# Fitting a nanobody to a charged surface of a Candida glabrata protein

The site on this target, a protein encoded on chromosome J of Candida glabrata (Nakaseomyces) strain CBS138, mixes acidic and basic side chains with a small hydrophobic patch. Water already solvates those charges well, so a binder has to compensate for whichever ones it buries.

Target sequence: MGSTKYKEWQYFLLSIRAESDVDHIDEVTWKQAVSNALRKSHGLFGEQIELYWLKIDNKRAIIKCGFADKDILKTALATYISSTELVGSPLVITMEQEASQLNNLFLPEDDKLWFNKIVEIENGD

Starting nanobody (VHH): QVQLQESGGGLVQPGGSLRLSCAASGTSLRFSSMGWYRQAPGKERELVASIDSDGEGDYAESVEGRFTISRDNVKNTLYLQMNSLKPEDTAMYYCRDSWYNSWGQGTQVTVSS

The predicted pose of the binder on its target:
């Protein structure tokens, strides 16, 4: 695109846990928890930020948002504790890593095959 | 505590097929990401296929299109269907579970004419 380089996206590796022994967090629960966090922290404005889910694997997820919106998302997640309505227990979301390039997130060897695939897709390969 | 036991290895000619199984005992691995690694003599262990908790499989380029990973959560068992086998596939194959960081003892696959 033009001659000016800028950061378009911010990528996040997230984890989620329940206070009780919940073994599995499905995609709907993940998406509702993050949506609730944005709405509770920033109202309808926050809920409307451009947010994309690159991978959900039980209690871990990779998402991206527009780089300009990264602090909105970080504040929402840092202050969020869900009600019990999603899984019968409060949920806590932790931002484990963030980077302006997806391949700068660190994943263990077990995740290499799928992670390399999403990096290739994200880079347009 | 979880115990992983591989089976289904053996001697096969090039172009043949084998199906590896990995039976888990001690606890359910229903929500764990699991994978198959292999190690040939004198080489580093490598991840050849993995499957996430939703059943989505991913593969190393060297086996894509020839191998299929799957799981049966009722039997608590992971599978690797290996088709169009090549001598380069000769290795000890290991099942791995990421939830408990556990390994099986391996099953030998030998592809030889």

All structures and changes in binding here are computed predictions, and none is a laboratory measurement. Residues are numbered sequentially along each chain, not by an antibody scheme.

In the starting model, CDR1 and CDR2 meet the target's loop residue His24 and strand residues Lys55 and Asp57. The framework, CDR2 and CDR3 share a helical stretch of the target from Glu109 to Lys117. Each mutation is made on the parent, the best design so far.

## Phe31 to Ile

The binder with Phe31 to Ile should bind far less avidly than the parent. In CDR1, Phe31 rests against the target's His24, whereas the variant has no reliable docking. A flat ring probably suits the imidazole better than a branched aliphatic group does.

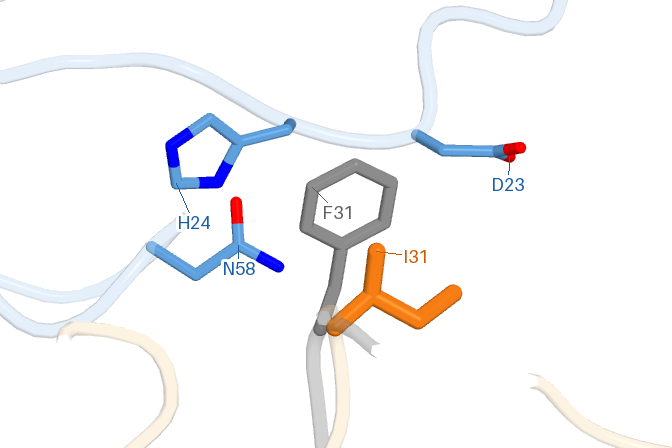
Phe31 to Ile on the parent's pose, with the old side chain gray, the new one orange, and target Asp23, His24 and Asn58 blue. The close-ups each come from a single predicted structure, whose polar contacts are dashed; the discussion ignores those that don't recur across predictions.

## Arg96 to Gln

Against the parent, Arg96 to Gln likely loses heavily on binding. This CDR3 arginine lies against the target's Asp110 and forms a salt bridge with it. Glutamine is shorter and neutral, which may be why no dependable complex emerges.

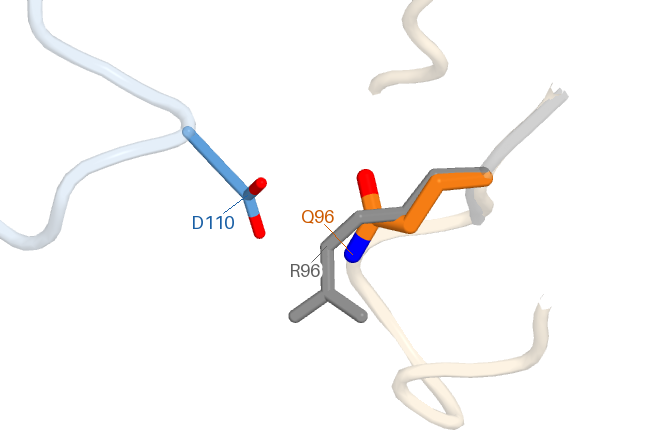
Arg96 to Gln, overlaid on the parent's pose beside target Asp110.

## Ser53 to Val

Of the parent and the Ser53 to Val variant, the better predicted binder is the parent, by far. Ser53 in CDR2 hydrogen-bonds to the target's Asp57. Valine would offer that carboxylate only methyl groups, a plausible reason why the variant's placement is uncertain.

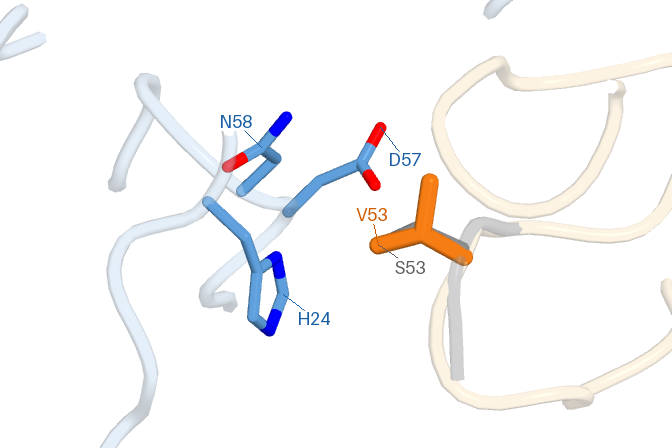
Ser53 to Val on the parent's pose, with target His24, Asp57 and Asn58.

## Ser98 to Thr

Applied to the parent, Ser98 to Thr is predicted to disfavor binding. Ser98 in CDR3 sits against the target's Asp110, but the variant docks differently, with Thr98 against the target's Gln48. Since the hydroxyl survives, I suspect the added methyl fits the original arrangement poorly.

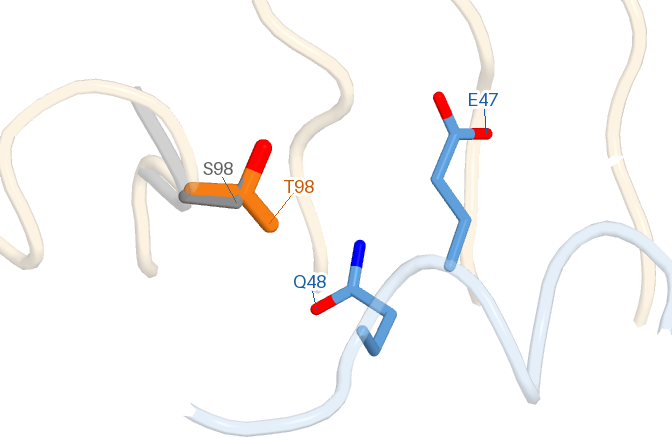
Ser98 to Thr near target Glu47 and Gln48, with the parent superposed on the new pose.

## Ser33 to Ile

With Ser33 to Ile, the nanobody should bind much less avidly than the parent. Ser33 in CDR1 also hydrogen-bonds to the target's Asp57, and the variant finds no convincing binding mode. Isoleucine presumably crowds the aspartate while depriving it of a donor.

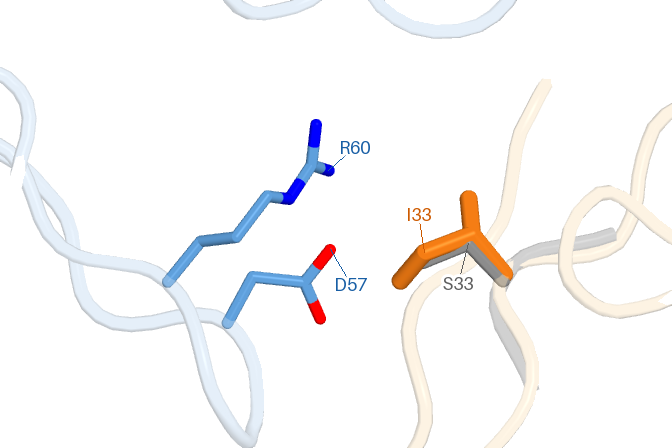
Ser33 to Ile on the parent's pose, with target Asp57 and Arg60.

## Tyr59 to Arg

Tyr59 to Arg likely loses to the parent on binding by a wide margin. This CDR2 tyrosine only grazes the target's Leu113, yet the arginine variant cannot be placed reliably. So slight a contact does not explain so large a loss.

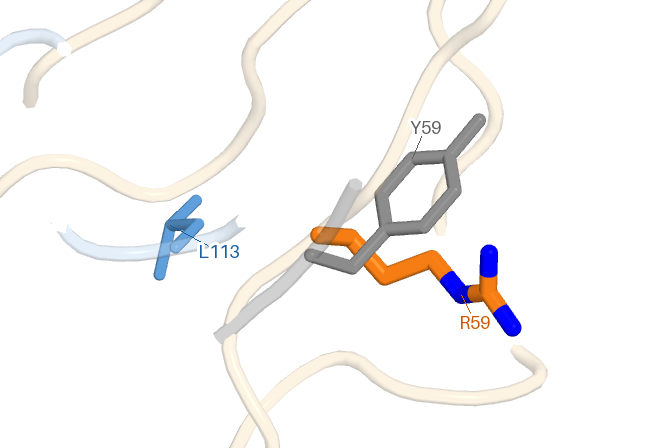
Tyr59 to Arg, overlaid on the parent's pose near target Leu113.

## Phe31 to Tyr

Between the parent and the Phe31 to Tyr variant, the better predicted binder is the variant. The ring keeps its contact with the target's His24 and now also reaches Asp23. The hydroxyl seems to give the aromatic side chain a tip that suits this polar loop. This design becomes the parent.

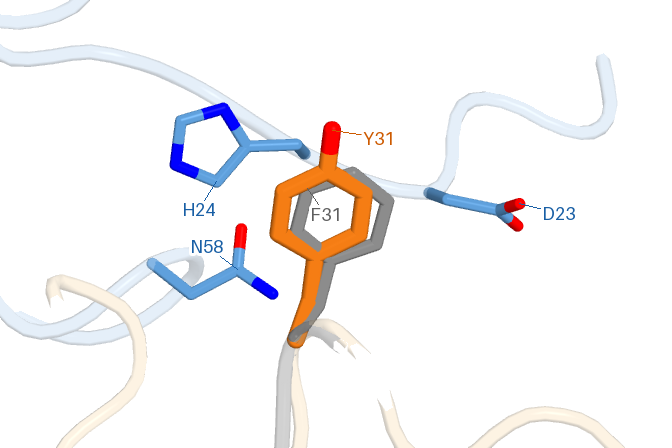
Phe31 to Tyr, with target Asp23, His24 and Asn58.

## Asp52 to Asn

On the new parent, Asp52 to Asn is expected to disfavor binding strongly. Asp52 in CDR2 forms a salt bridge with the target's Lys55 but also lies near the like charge of Asp57. The amide variant has no trustworthy pose, suggesting that the bridge is worth more than any relief from repulsion.

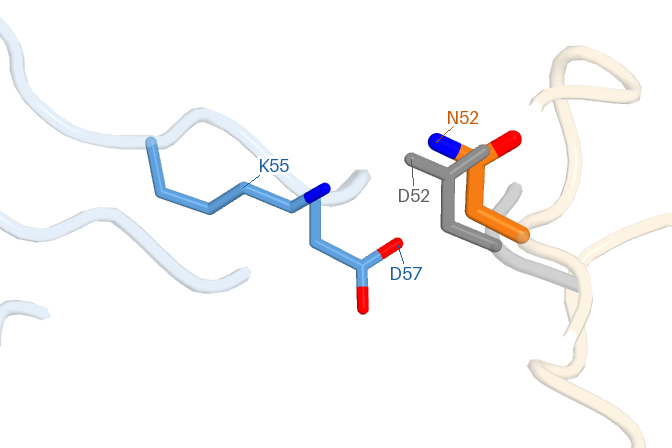
Asp52 to Asn on the parent's pose, with target Lys55 and Asp57.

## Asp58 to Tyr

The binder with Asp58 to Tyr should bind more avidly than the parent. Asp58 in CDR2 touches the target's Leu113 and Trp114 and pairs with the charge of Lys117. Tyrosine gives up that salt bridge, lies against all three residues and hydrogen-bonds to the target's Lys55. A ring probably suits this hydrophobic patch better than a carboxylate does. This design, carrying Tyr31 and Tyr58, becomes the parent.

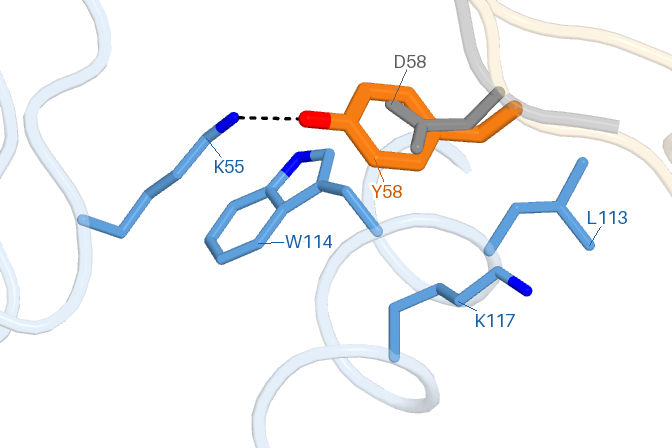
Asp58 to Tyr, with target Lys55, Leu113, Trp114 and Lys117.

## Ser98 to Tyr

Against this parent, Ser98 to Tyr likely loses badly on binding. Tyr98 still contacts the target's Asp110, while the binder's framework Tyr37 shifts its packing from the target's Glu109 to Asp110. The bulk may disturb the fit along the helix, though these modest changes hardly account for the size of the loss.

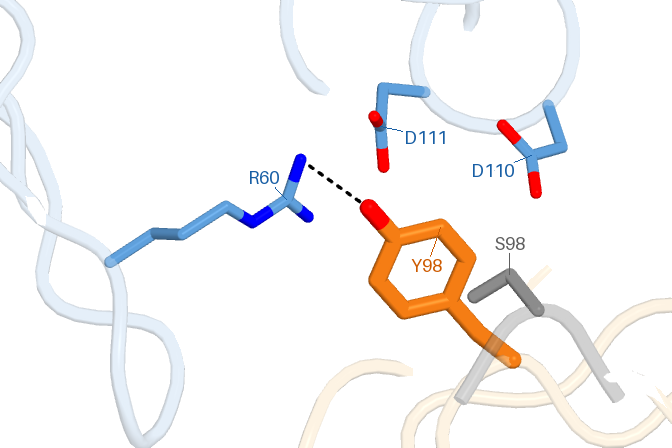
Ser98 to Tyr, with target Arg60, Asp110 and Asp111.

## Arg96 to Leu

Of the parent and the Arg96 to Leu variant, the parent is predicted to bind far better. Leucine cannot replace the salt bridge to the target's Asp110, and the docking becomes unreliable. Hydrocarbon alone appears to be a poor partner for this carboxylate.

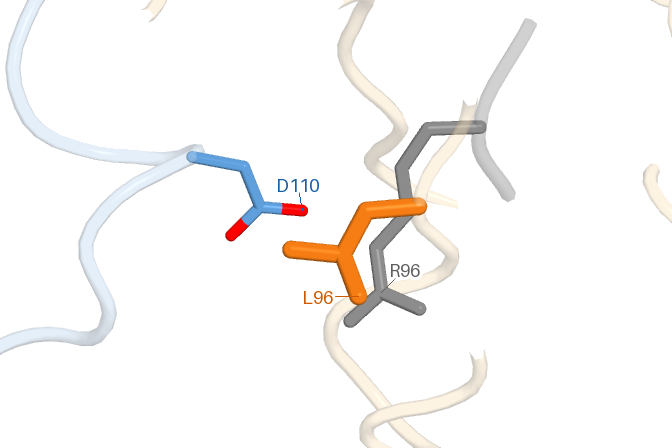
Arg96 to Leu, with target Asp110.

## Tyr31 to Asn

Applied to the parent, Tyr31 to Asn is computed to disfavor binding. Asparagine still touches the target's His24 but no longer reaches Asp23. Its small, planar amide may preserve part of what the ring provides while covering less of the loop.

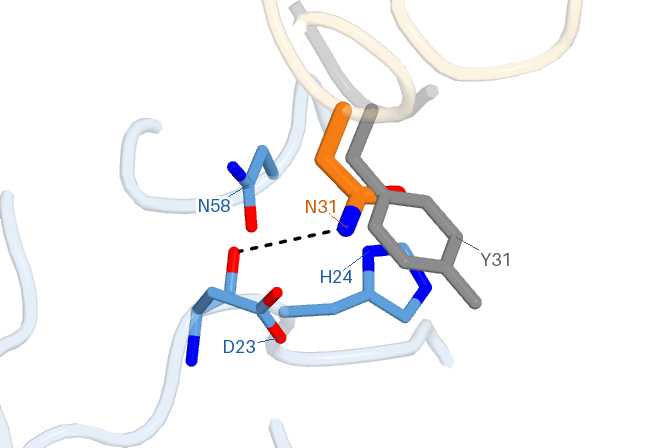
Tyr31 to Asn, with target Asp23, His24 and Asn58.

## Arg96 to Asn

The nanobody with Arg96 to Asn should bind far less avidly than the parent. Where arginine pairs with the target's Asp110, asparagine yields no credible complex. Like glutamine, it can donate hydrogen bonds, but a neutral amide is apparently not enough.

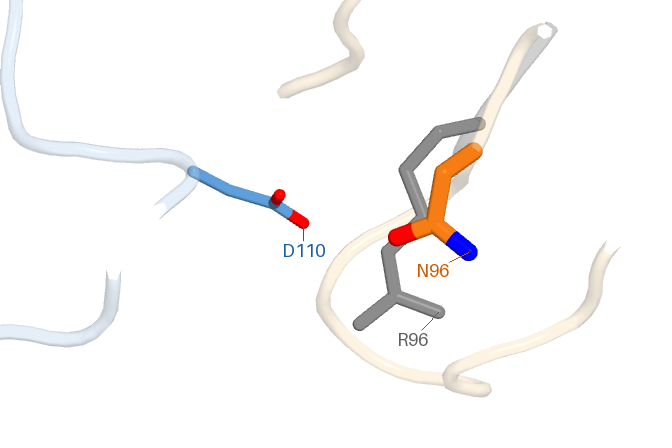
Arg96 to Asn, with target Asp110.

## Tyr58 to Arg

Against the parent, Tyr58 to Arg likely suffers a large loss in binding. The binder adopts another pose, with Arg58 against the target's Leu44 in place of tyrosine's contacts with Lys55, Leu113, Trp114 and Lys117. A positive charge is probably unwelcome between those lysines.

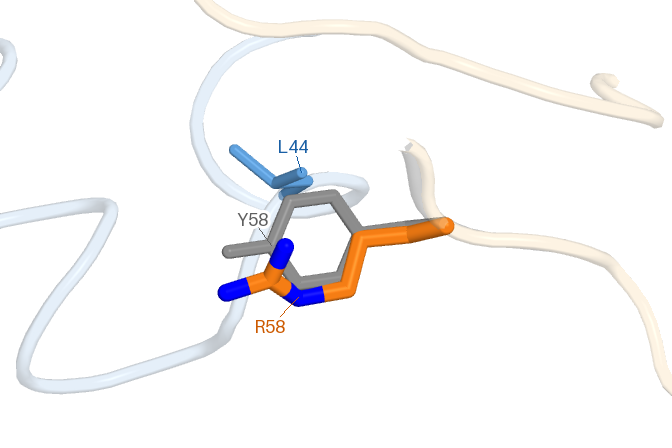
Tyr58 to Arg near target Leu44, with the parent superposed on the new pose.

## Arg96 to Met

Between the parent and the Arg96 to Met variant, the expected better binder is the parent, by a long way. Methionine mimics arginine's flexible stem but cannot form its salt bridge to the target's Asp110, and no well-defined pose results. This points to the guanidinium as the part that matters.

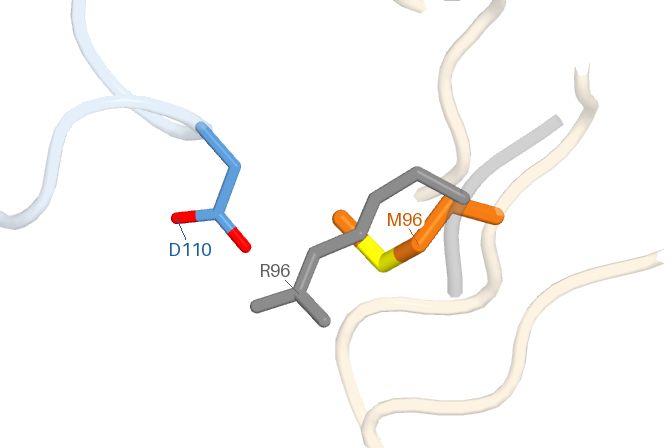
Arg96 to Met, with target Asp110.

## Ser98 to Lys

On the parent, Ser98 to Lys is predicted to disfavor binding. Lysine keeps the contact with the target's Asp110, touches Asp111, and forms salt bridges with Asp57 and Asp111. It also comes close to the target's Arg60. That repulsion, with the cost of burying a larger, charged side chain, may outweigh the new pairings.

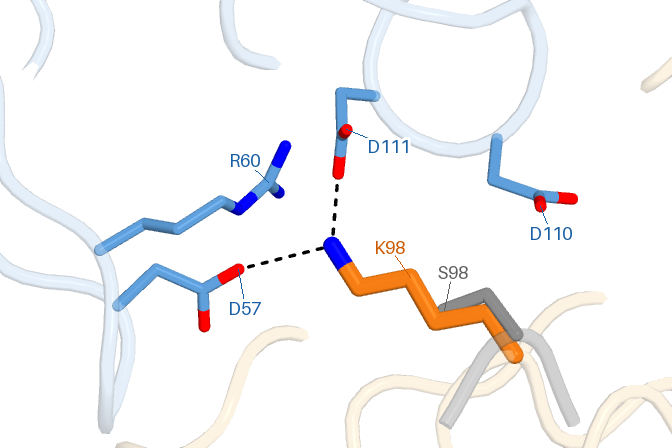
Ser98 to Lys, with target Asp57, Arg60, Asp110 and Asp111.

## Arg96 to His

The binder with Arg96 to His should bind less avidly than the parent. Histidine stays against the target's Asp110, with a hydrogen bond replacing the salt bridge. The binder's Ser53 gains packing against the target's Asp57, and its Ser98 gains a backbone hydrogen bond to Asp110. Keeping Asp110 engaged may be why this loss is milder than the others at position 96.

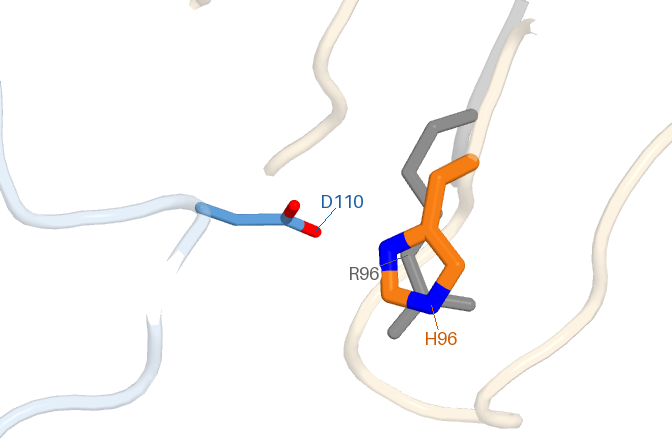
Arg96 to His, with target Asp110.

## The resulting design and what the target wants

The best design carries Phe31 to Tyr and Asp58 to Tyr. Its interface is modelled with confidence, and it is predicted to bind far better than the starting nanobody.

Its sequence: QVQLQESGGGLVQPGGSLRLSCAASGTSLRYSSMGWYRQAPGKERELVASIDSDGEGYYAESVEGRFTISRDNVKNTLYLQMNSLKPEDTAMYYCRDSWYNSWGQGTQVTVSS

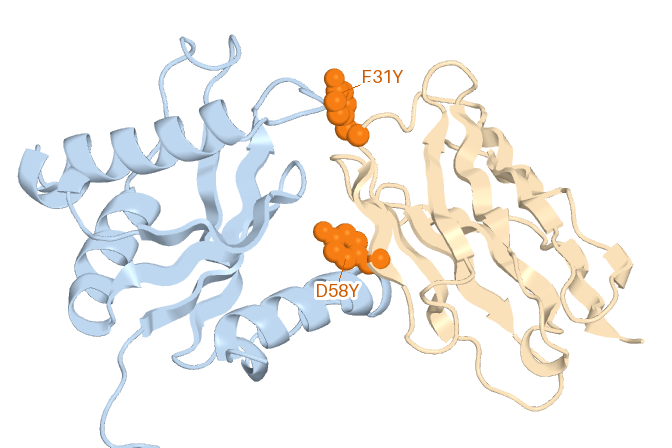
The whole complex, with the target pale blue, the binder pale orange, and the binder's Tyr31 and Tyr58 side chains as orange spheres.

The predictions favor keeping matched partners for the target's charges: the binder's Arg96 for Asp110, its Asp52 for Lys55, and the small hydroxyl side chains of Ser33 and Ser53 for Asp57. They also favor tyrosine at binder position 31, against the target's Asp23 and His24, and at 58, where the ring covers the patch around Leu113 and Trp114 and the hydroxyl can serve as a polar partner.

Binder position 98 does best as a small serine, and Tyr59 is preferred to arginine for reasons the contacts leave unclear. The binder's Tyr37 and Leu47 lie along the target's helix, and its Trp99 rests on the target's Asn58 and Lys59, but these positions are untested.

The predictions argue against aliphatic side chains facing the target's aspartates or His24, against neutralizing binder positions 52 or 96, and against a positive charge at 58 or 98. A salt bridge alone is a poor guide on this surface: modelled binding improves when Tyr58 gives one up, and falls when Lys98 adds new ones.